Mutating a minibinder against a HigA family antidote protein

The target was an addiction module antidote protein of the HigA family, from Leptolyngbyaceae.

Target sequence: MTETRFNHLPLCDRPMPAAEVIKDMYMEDMSGAQLATAIDVSASTVSRMLNGKSALTPELAIKICAHIGGSPAVLMRIETEYRLAIAQLETDTSKIKPRELVTA

Starting binder sequence: MRVSDESLEEAKVRILMLLAPFPEPPSLQQIKYYLELYFQPGIGPPGEEPTEEEIEAMAEKIKRILERRRARRAA

Predicted structure:
């Protein structure tokens, strides 16, 4: 997009995972190890989430937001959208038939 | 009607997500325009209208984040 036109290009090839939002919005000058220590969670749990190896869970979202701010509800909505978008690309529904309505 | 803190937070995140894939970072004025559109009826939270000061603060935060993302991607 060359300039200012939000309707010129598609919004995004895929949605952003909550981990990217957490890193961008809330982890300026903070490492994953520092975050893990601050919220009493293993460094590997935080690292896997921040690197996209595991999904953000509601419990982890609540702990992260208690320390660095933000809204766990917002983060979980973003994560759910991301996981659904990925699942839609990977899930074959061609053999699943819609429920038929009894009309005639 | 006063916008809630959660609505301001969600707006920042949603506009960041919209703009992050752009190859050229938008100007501050462009970011403010997208934020204003987000709060239009039928798009954003109903009945909420942020102040100009709130729009400016959100746009400045988004611009800093987008500049940091570009710097990381160039590294």
């Amino acid at each position: 997009m060359t300039e200012t036109r939000f309707n010129h290009l598609p919004l995004c090839d895929r949605p952003m995972p909550a981990a990217e939002v957490i890193k961008d919005m809330y982890m300026e000058d903070m490492s994953g190890a520092q975050l893990a220590t601050a919220i009493d969670v293993s460094a590997s749990t935080v690292s896997r989430m921040l690197n996209g190896k595991s999904a953000l869970t509601p419990e982890l979202a609540i702990k992260i937001c208690a320390h660095i701010g933000g809204s766990p509800a917002v983060l979980m909505r973003i994560e759910t959208e991301y996981r659904l978008a990925i699942a839609q690309l990977e899930t074959d529904t061609s053999k699943i038939k819609p429920r038929e309505l009894v009309t005639a | 009607m006063r916008v809630s803190d959660e609505s301001l937070e969600e707006a920042k995140v949603r506009i960041l997500m919209l703009l992050a894939p752009f190859p050229e970072p938008p100007s501050l004025q462009q970011i403010k325009y997208y934020l204003e559109l987000y709060f239009q009826p039928g798009i954003g939270p109903p009945g909420e209208e942020p102040t100009e000061e709130e729009i400016e603060a959100m746009a400045e935060k988004i611009k800093r984040i987008l500049e940091r993302r570009r710097a990381r991607r160039a590294a």

All structures and binding effects described here came from a structure prediction model, and none was measured at the bench.

The first design carried V13->I in the binder's first helix, and the predicted effect was negative. V13 had rested against the hydrophobic target residues V21 and I78. Isoleucine keeps the branched, nonpolar character of valine and adds one carbon, yet the model could not place this variant on the target with confidence. The old contacts offered no clear reason for the loss, and the starting design remained the running best.

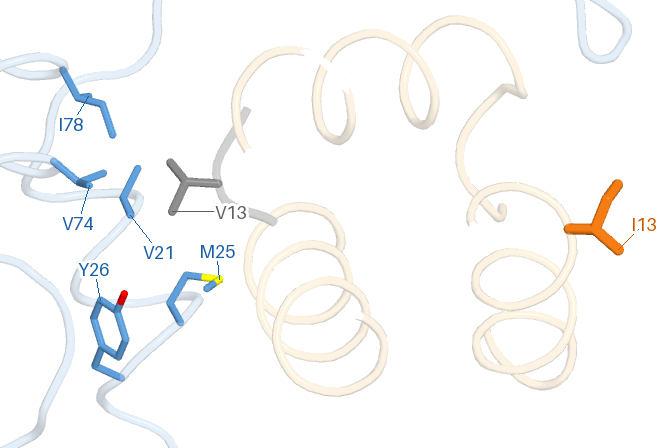
V13->I, laid onto the earlier pose near target V21, M25 and I78, with the old side chain in gray, the new one in orange and target residues in blue. In every panel, a dashed line is a polar contact in that particular model; only those that persist from model to model count as bonds in the text.

The next design combined E6->D and E10->D in the first helix and underperformed in silico. Both glutamates had lain against target V74 and formed salt bridges with target R77. The variant had no reliable pose. Aspartate keeps the charge but is one methylene shorter and less favorable in a helix, so the pair may have lost reach or helical stability. Their separate effects were not resolved.

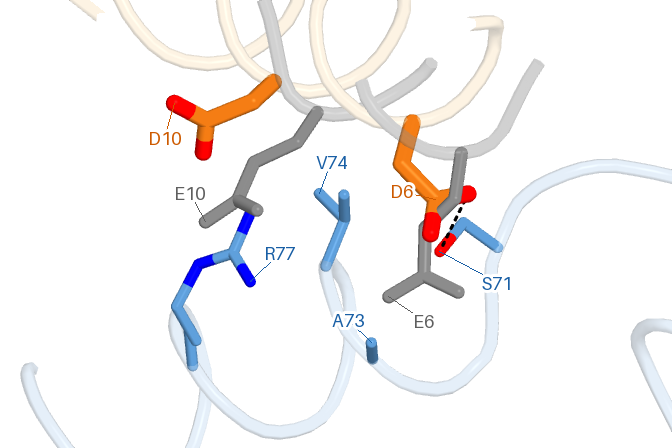
E6->D and E10->D beside target S71, V74 and R77.

L37->G in the second helix, together with I43->Y in a loop, was predicted to be tolerated. Neither original residue had held a steady contact with the target, and G37 made none either. Y43 settled against target F6, while binder Y34 picked up target L9. These contacts near the target's N-terminus brought no net advantage, and the pair was not carried forward.

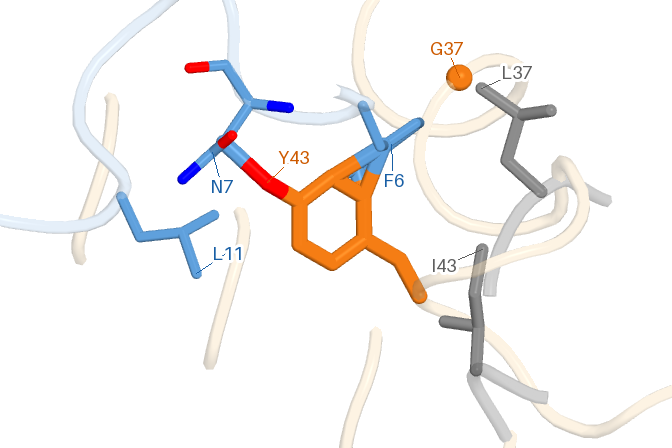
I43->Y and L37->G, with target F6, N7 and L11.

With E9->Q in the first helix, predicted binding was about the same. E9 had hydrogen-bonded to target Y26 and leaned on target Y26 and G70. In a shifted pose, Q9 kept the hydrogen bond, added one to the backbone of target S71, and lay along target G70, S71 and V74. Binder K61 gained contact with target M25 as binder L16 lost it. Position 9 seemed to need a hydrogen-bonding group more than a charge. The running best kept E9.

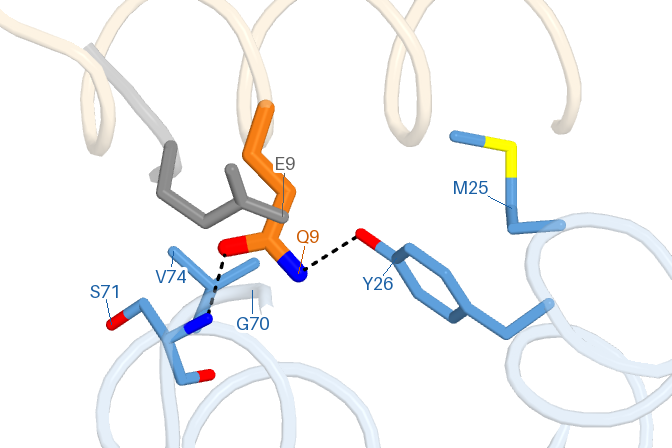
E9->Q among target Y26, G70, S71 and V74.

The loop mutation P21->A gave neither a predicted gain nor a loss. Binder P21 had made no lasting contact with the target. A21 touched target C12, and binder V13 gained contact with target M25. These additions were apparently too minor to matter, or were offset by giving up the rigidity of proline, and the mutation was not kept.

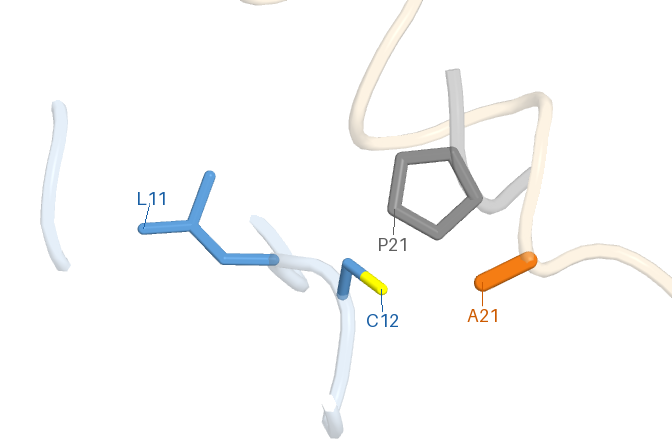
P21->A next to target L11 and C12.

K61->N, in the third helix, was also neutral in silico. K61 had only grazed target M25, and the shorter, uncharged asparagine had no steady partner on the target. Binder V13 again came into contact with target M25. The lysine appeared to contribute little to the interface, and the running best was unchanged.

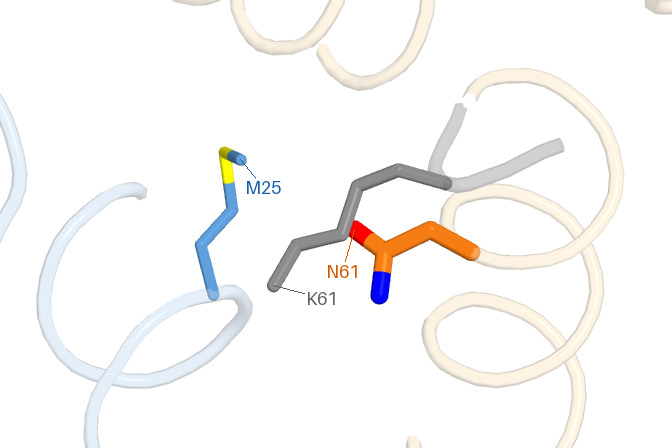
K61->N near target M25.

F22->Y, in a binder loop, was predicted to be damaging. F22 had shown no persistent target contact, and the tyrosine variant could not be docked with confidence. The added hydroxyl may have disturbed the binder's own packing, but the interface contacts did not explain the result.

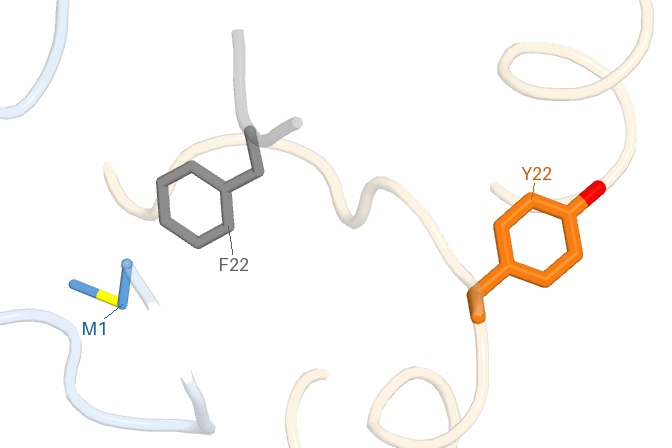
F22->Y, laid onto the earlier pose, with target M1.

R14->L in the first helix produced a large predicted loss. R14 had formed a salt bridge with target E81 while sitting close to the like charge of target R77. Leucine removed both the attraction and the possible repulsion, and no dependable pose remained. The pairing with target E81 was probably worth more than any cost of lying near target R77.

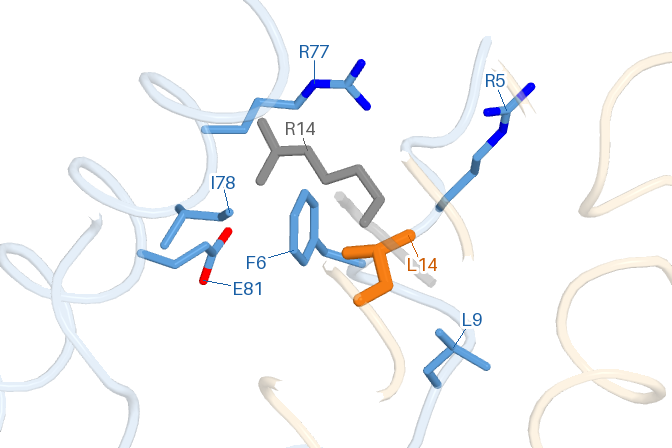
R14->L, with target R77, I78 and E81 among the residues drawn.

A design with L16->A in the first helix and R72->K in the third had weaker predicted binding. L16 had packed against target M25, and R72 had formed a salt bridge with target D24. The model was unsure where this variant sat. Alanine removes most of the nonpolar surface of leucine, while lysine keeps the charge but lacks the broad guanidinium group that pairs well with a carboxylate. Either change could have been responsible.

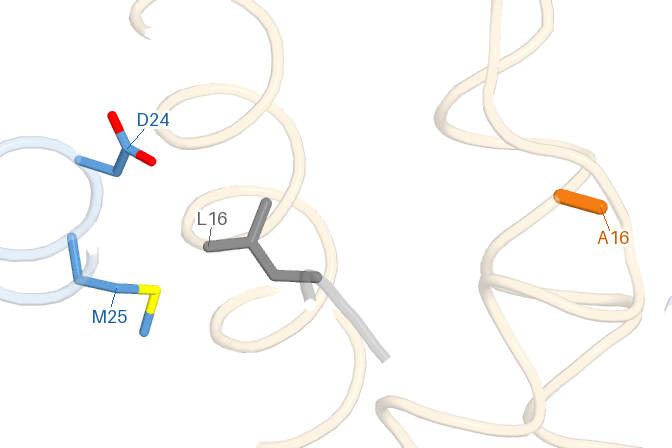
L16->A, laid onto the earlier pose, beside target D24 and M25.

For E10->V with R69->M, the predicted effect was strongly negative. E10 had covered target V74 and paired with target R77, and R69 in the third helix had formed salt bridges with target E20 and D24. No trustworthy pose was found for the variant. Nonpolar replacements cannot answer these charges, so lost charge pairing on both helices was a plausible cause, though the share of each mutation was unknown.

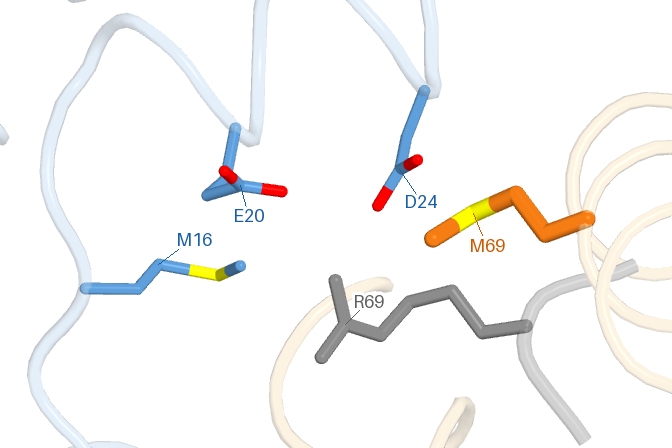
R69->M near target M16, E20 and D24.

E6->N with E10->D underperformed by a wide margin in silico. The glutamates that had engaged target V74 and R77 were both shortened, one also lost its charge, and the placement of the binder became uncertain. This design differed from the earlier double aspartate only at position 6 and fared worse, which suggested that a negative charge there helped, at least alongside D10.

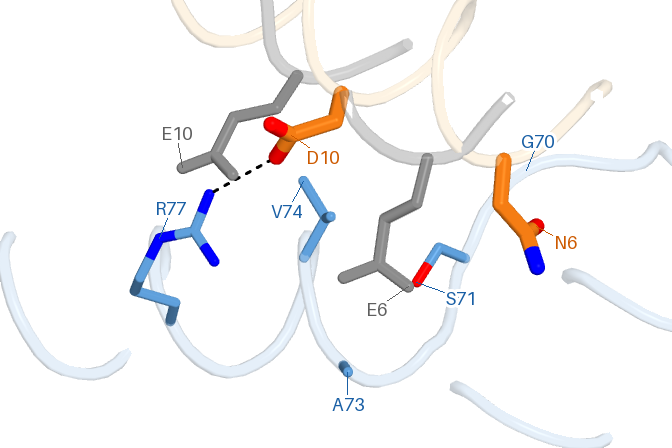
E6->N and E10->D facing target S71, V74 and R77.

V13->I combined with Y33->D in the second helix was predicted to be advantageous. I13 kept the valine's contacts with target V21 and I78 and also reached target M25, while binder E6 gained a hydrogen bond to target S71. Position 33 had no steady target contact before or after. Fuller coverage of the hydrophobic patch could not be the whole explanation, because V13->I alone had been a predicted loss. D33 may have acted through the binder's fold or overall charge, but it was never tried alone, and the contacts did not reveal its role. This design became the running best, and both mutations were carried forward.

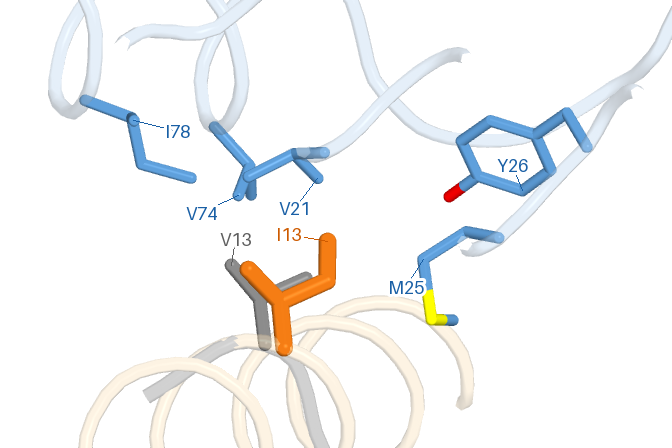
V13->I among target V21, M25, Y26, V74 and I78.

On that background, R69->L with R72->Q in the third helix gave a predicted loss. R69 had paired with target E20 and D24, and R72 with target D24. L69 still touched target D24 but could form no salt bridge, and Q72 held no steady contact. The pose shifted, with binder K12 losing target M25 and binder I65 losing target D24. The arginines probably helped to anchor this helix on the acidic patch.

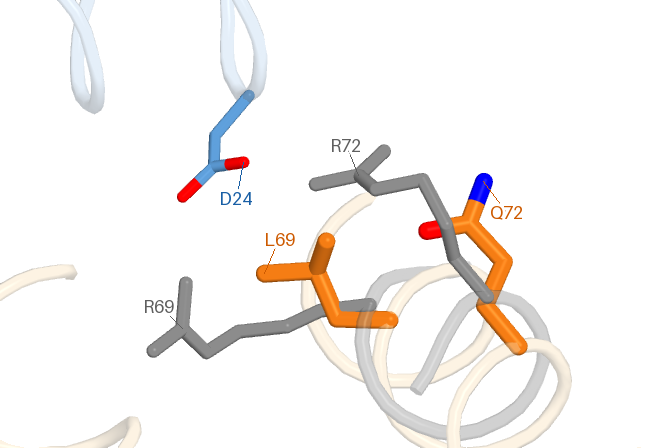
R69->L and R72->Q near target D24, with the old binder laid onto the new pose.

Predicted binding was much weaker after I13->T and R14->Y. I13 had been seated among target V21, M25 and I78, and R14 had paired with target E81. The variant yielded no convincing pose. Threonine brings a hydroxyl to a hydrophobic patch, and tyrosine has no positive charge for the glutamate. The result agreed with that of R14->L, but the two mutations could not be judged separately.

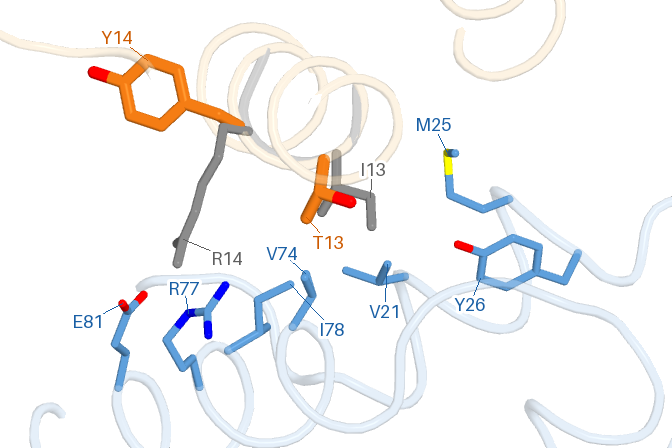
I13->T and R14->Y, laid onto the earlier pose, with target V21, M25, I78 and E81.

I65->T in the third helix was predicted to be severely damaging. I65 had lain against target D24 and M25, and with threonine the model no longer settled on a pose. The smaller, more polar side chain probably covered the methionine poorly and may also have weakened the helix.

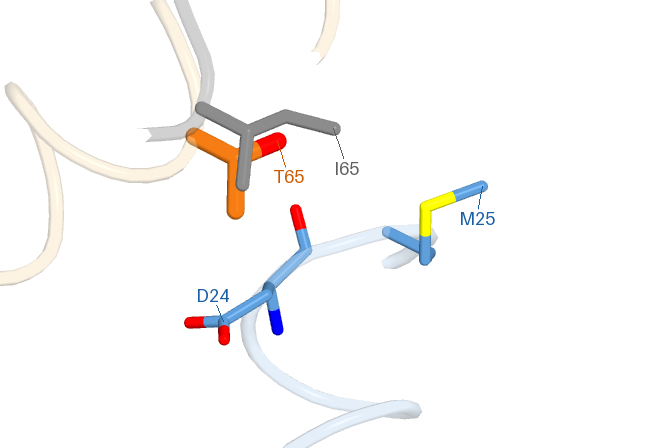
I65->T, laid onto the earlier pose, beside target D24 and M25.

K12->R in the first helix also had a strongly negative predicted effect. In the running best, K12 had rested on target M25, whereas the arginine variant could not be positioned reliably. Since the charge was unchanged, the bulkier tip may have fitted badly, although the contacts did not account for so large a loss.

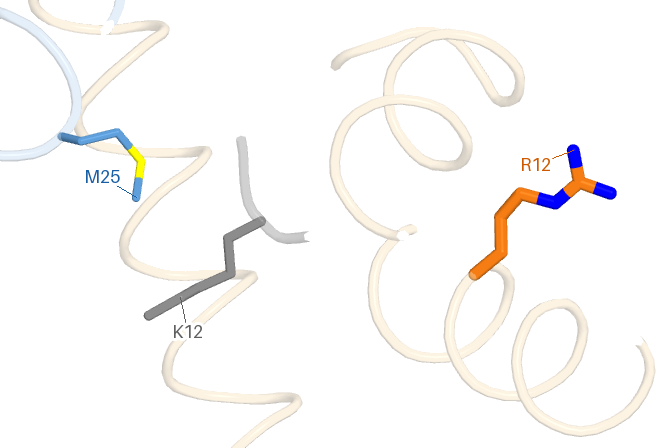
K12->R, laid onto the earlier pose, next to target M25.

L16->Y in the first helix outperformed the running best in silico. L16 had packed against target D24 and M25. Binder Y16 kept both contacts, extended to target M16 and formed a hydrogen bond with target D24. Binder I13 gained target Y26, and binder K12 let go of target M25. Tyrosine seemed to suit this mixed surface, offering a ring to the methionines and a hydrogen bond to the aspartate. The mutation was kept in the new running best.

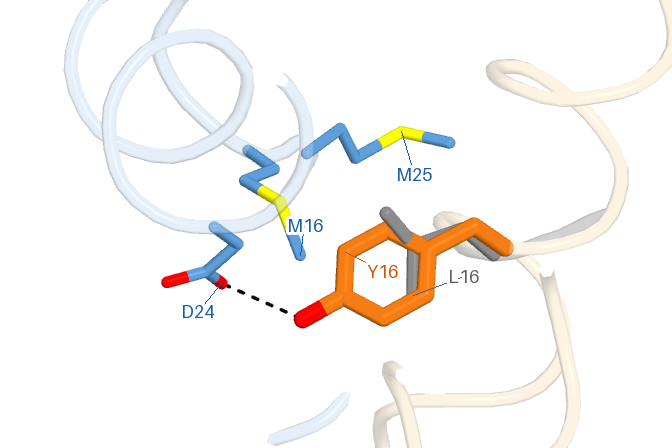
L16->Y with target M16, D24 and M25.

The loop mutation I43->Y, made on that design, led to a large predicted loss. I43 had no regular contact with the target, and the variant lacked a credible pose. The same mutation had been tolerated alongside L37->G in the starting binder, so its effect apparently depended on the surrounding sequence. The contacts did not show why.

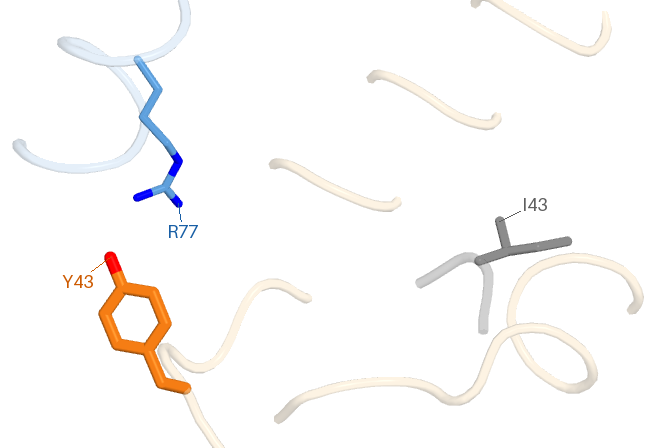
I43->Y, laid onto the earlier pose, with target R77.

The best design overall carried V13->I, L16->Y and Y33->D. It far outperformed the starting binder in silico, and its interface was predicted with confidence.

Final binder sequence: MRVSDESLEEAKIRIYMLLAPFPEPPSLQQIKDYLELYFQPGIGPPGEEPTEEEIEAMAEKIKRILERRRARRAA

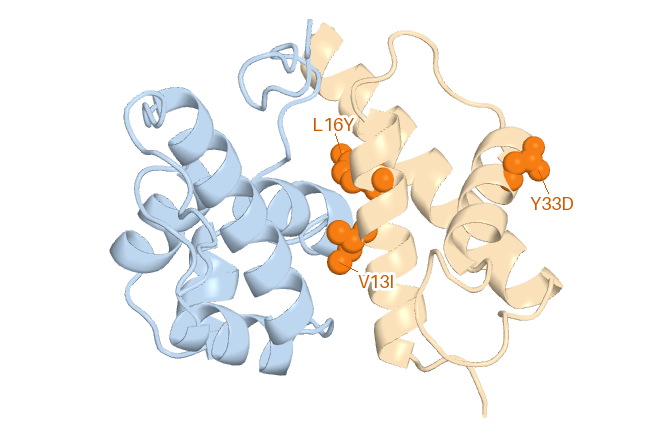
The final complex, with the target in pale blue, the binder in pale orange and the side chains that differ from the start as orange spheres.

The predictions favored a binder whose first and third helices covered the target's hydrophobic patch of M16, V21, M25, Y26 and I78 and matched the charges around it. Nonpolar side chains at binder positions 13, 17 and 65 supplied the packing, with isoleucine at 13 favored only in the company of D33. Position 16 did best as a tyrosine, able both to pack and to hydrogen-bond to target D24.

Around that core, the favored design used long side chains with complementary charge. Binder E10 paired with target R77, and binder R14 with target E81. On the third helix, R69 met target E20 and D24, R72 met target D24, and R64 and R68 met target E28. Binder E6 hydrogen-bonded to target S71, and position 9 accepted glutamate or glutamine as a partner for target Y26.

The predictions argued against shortening the glutamates at binder positions 6 and 10 together, removing charges from the salt bridges, or putting threonine on the hydrophobic patch, although much of that evidence came from paired mutations. Extra peripheral contacts brought no predicted gain. Even K12->R and F22->Y were predicted to be damaging, so neither chemical similarity nor the absence of a target contact made a mutation safe.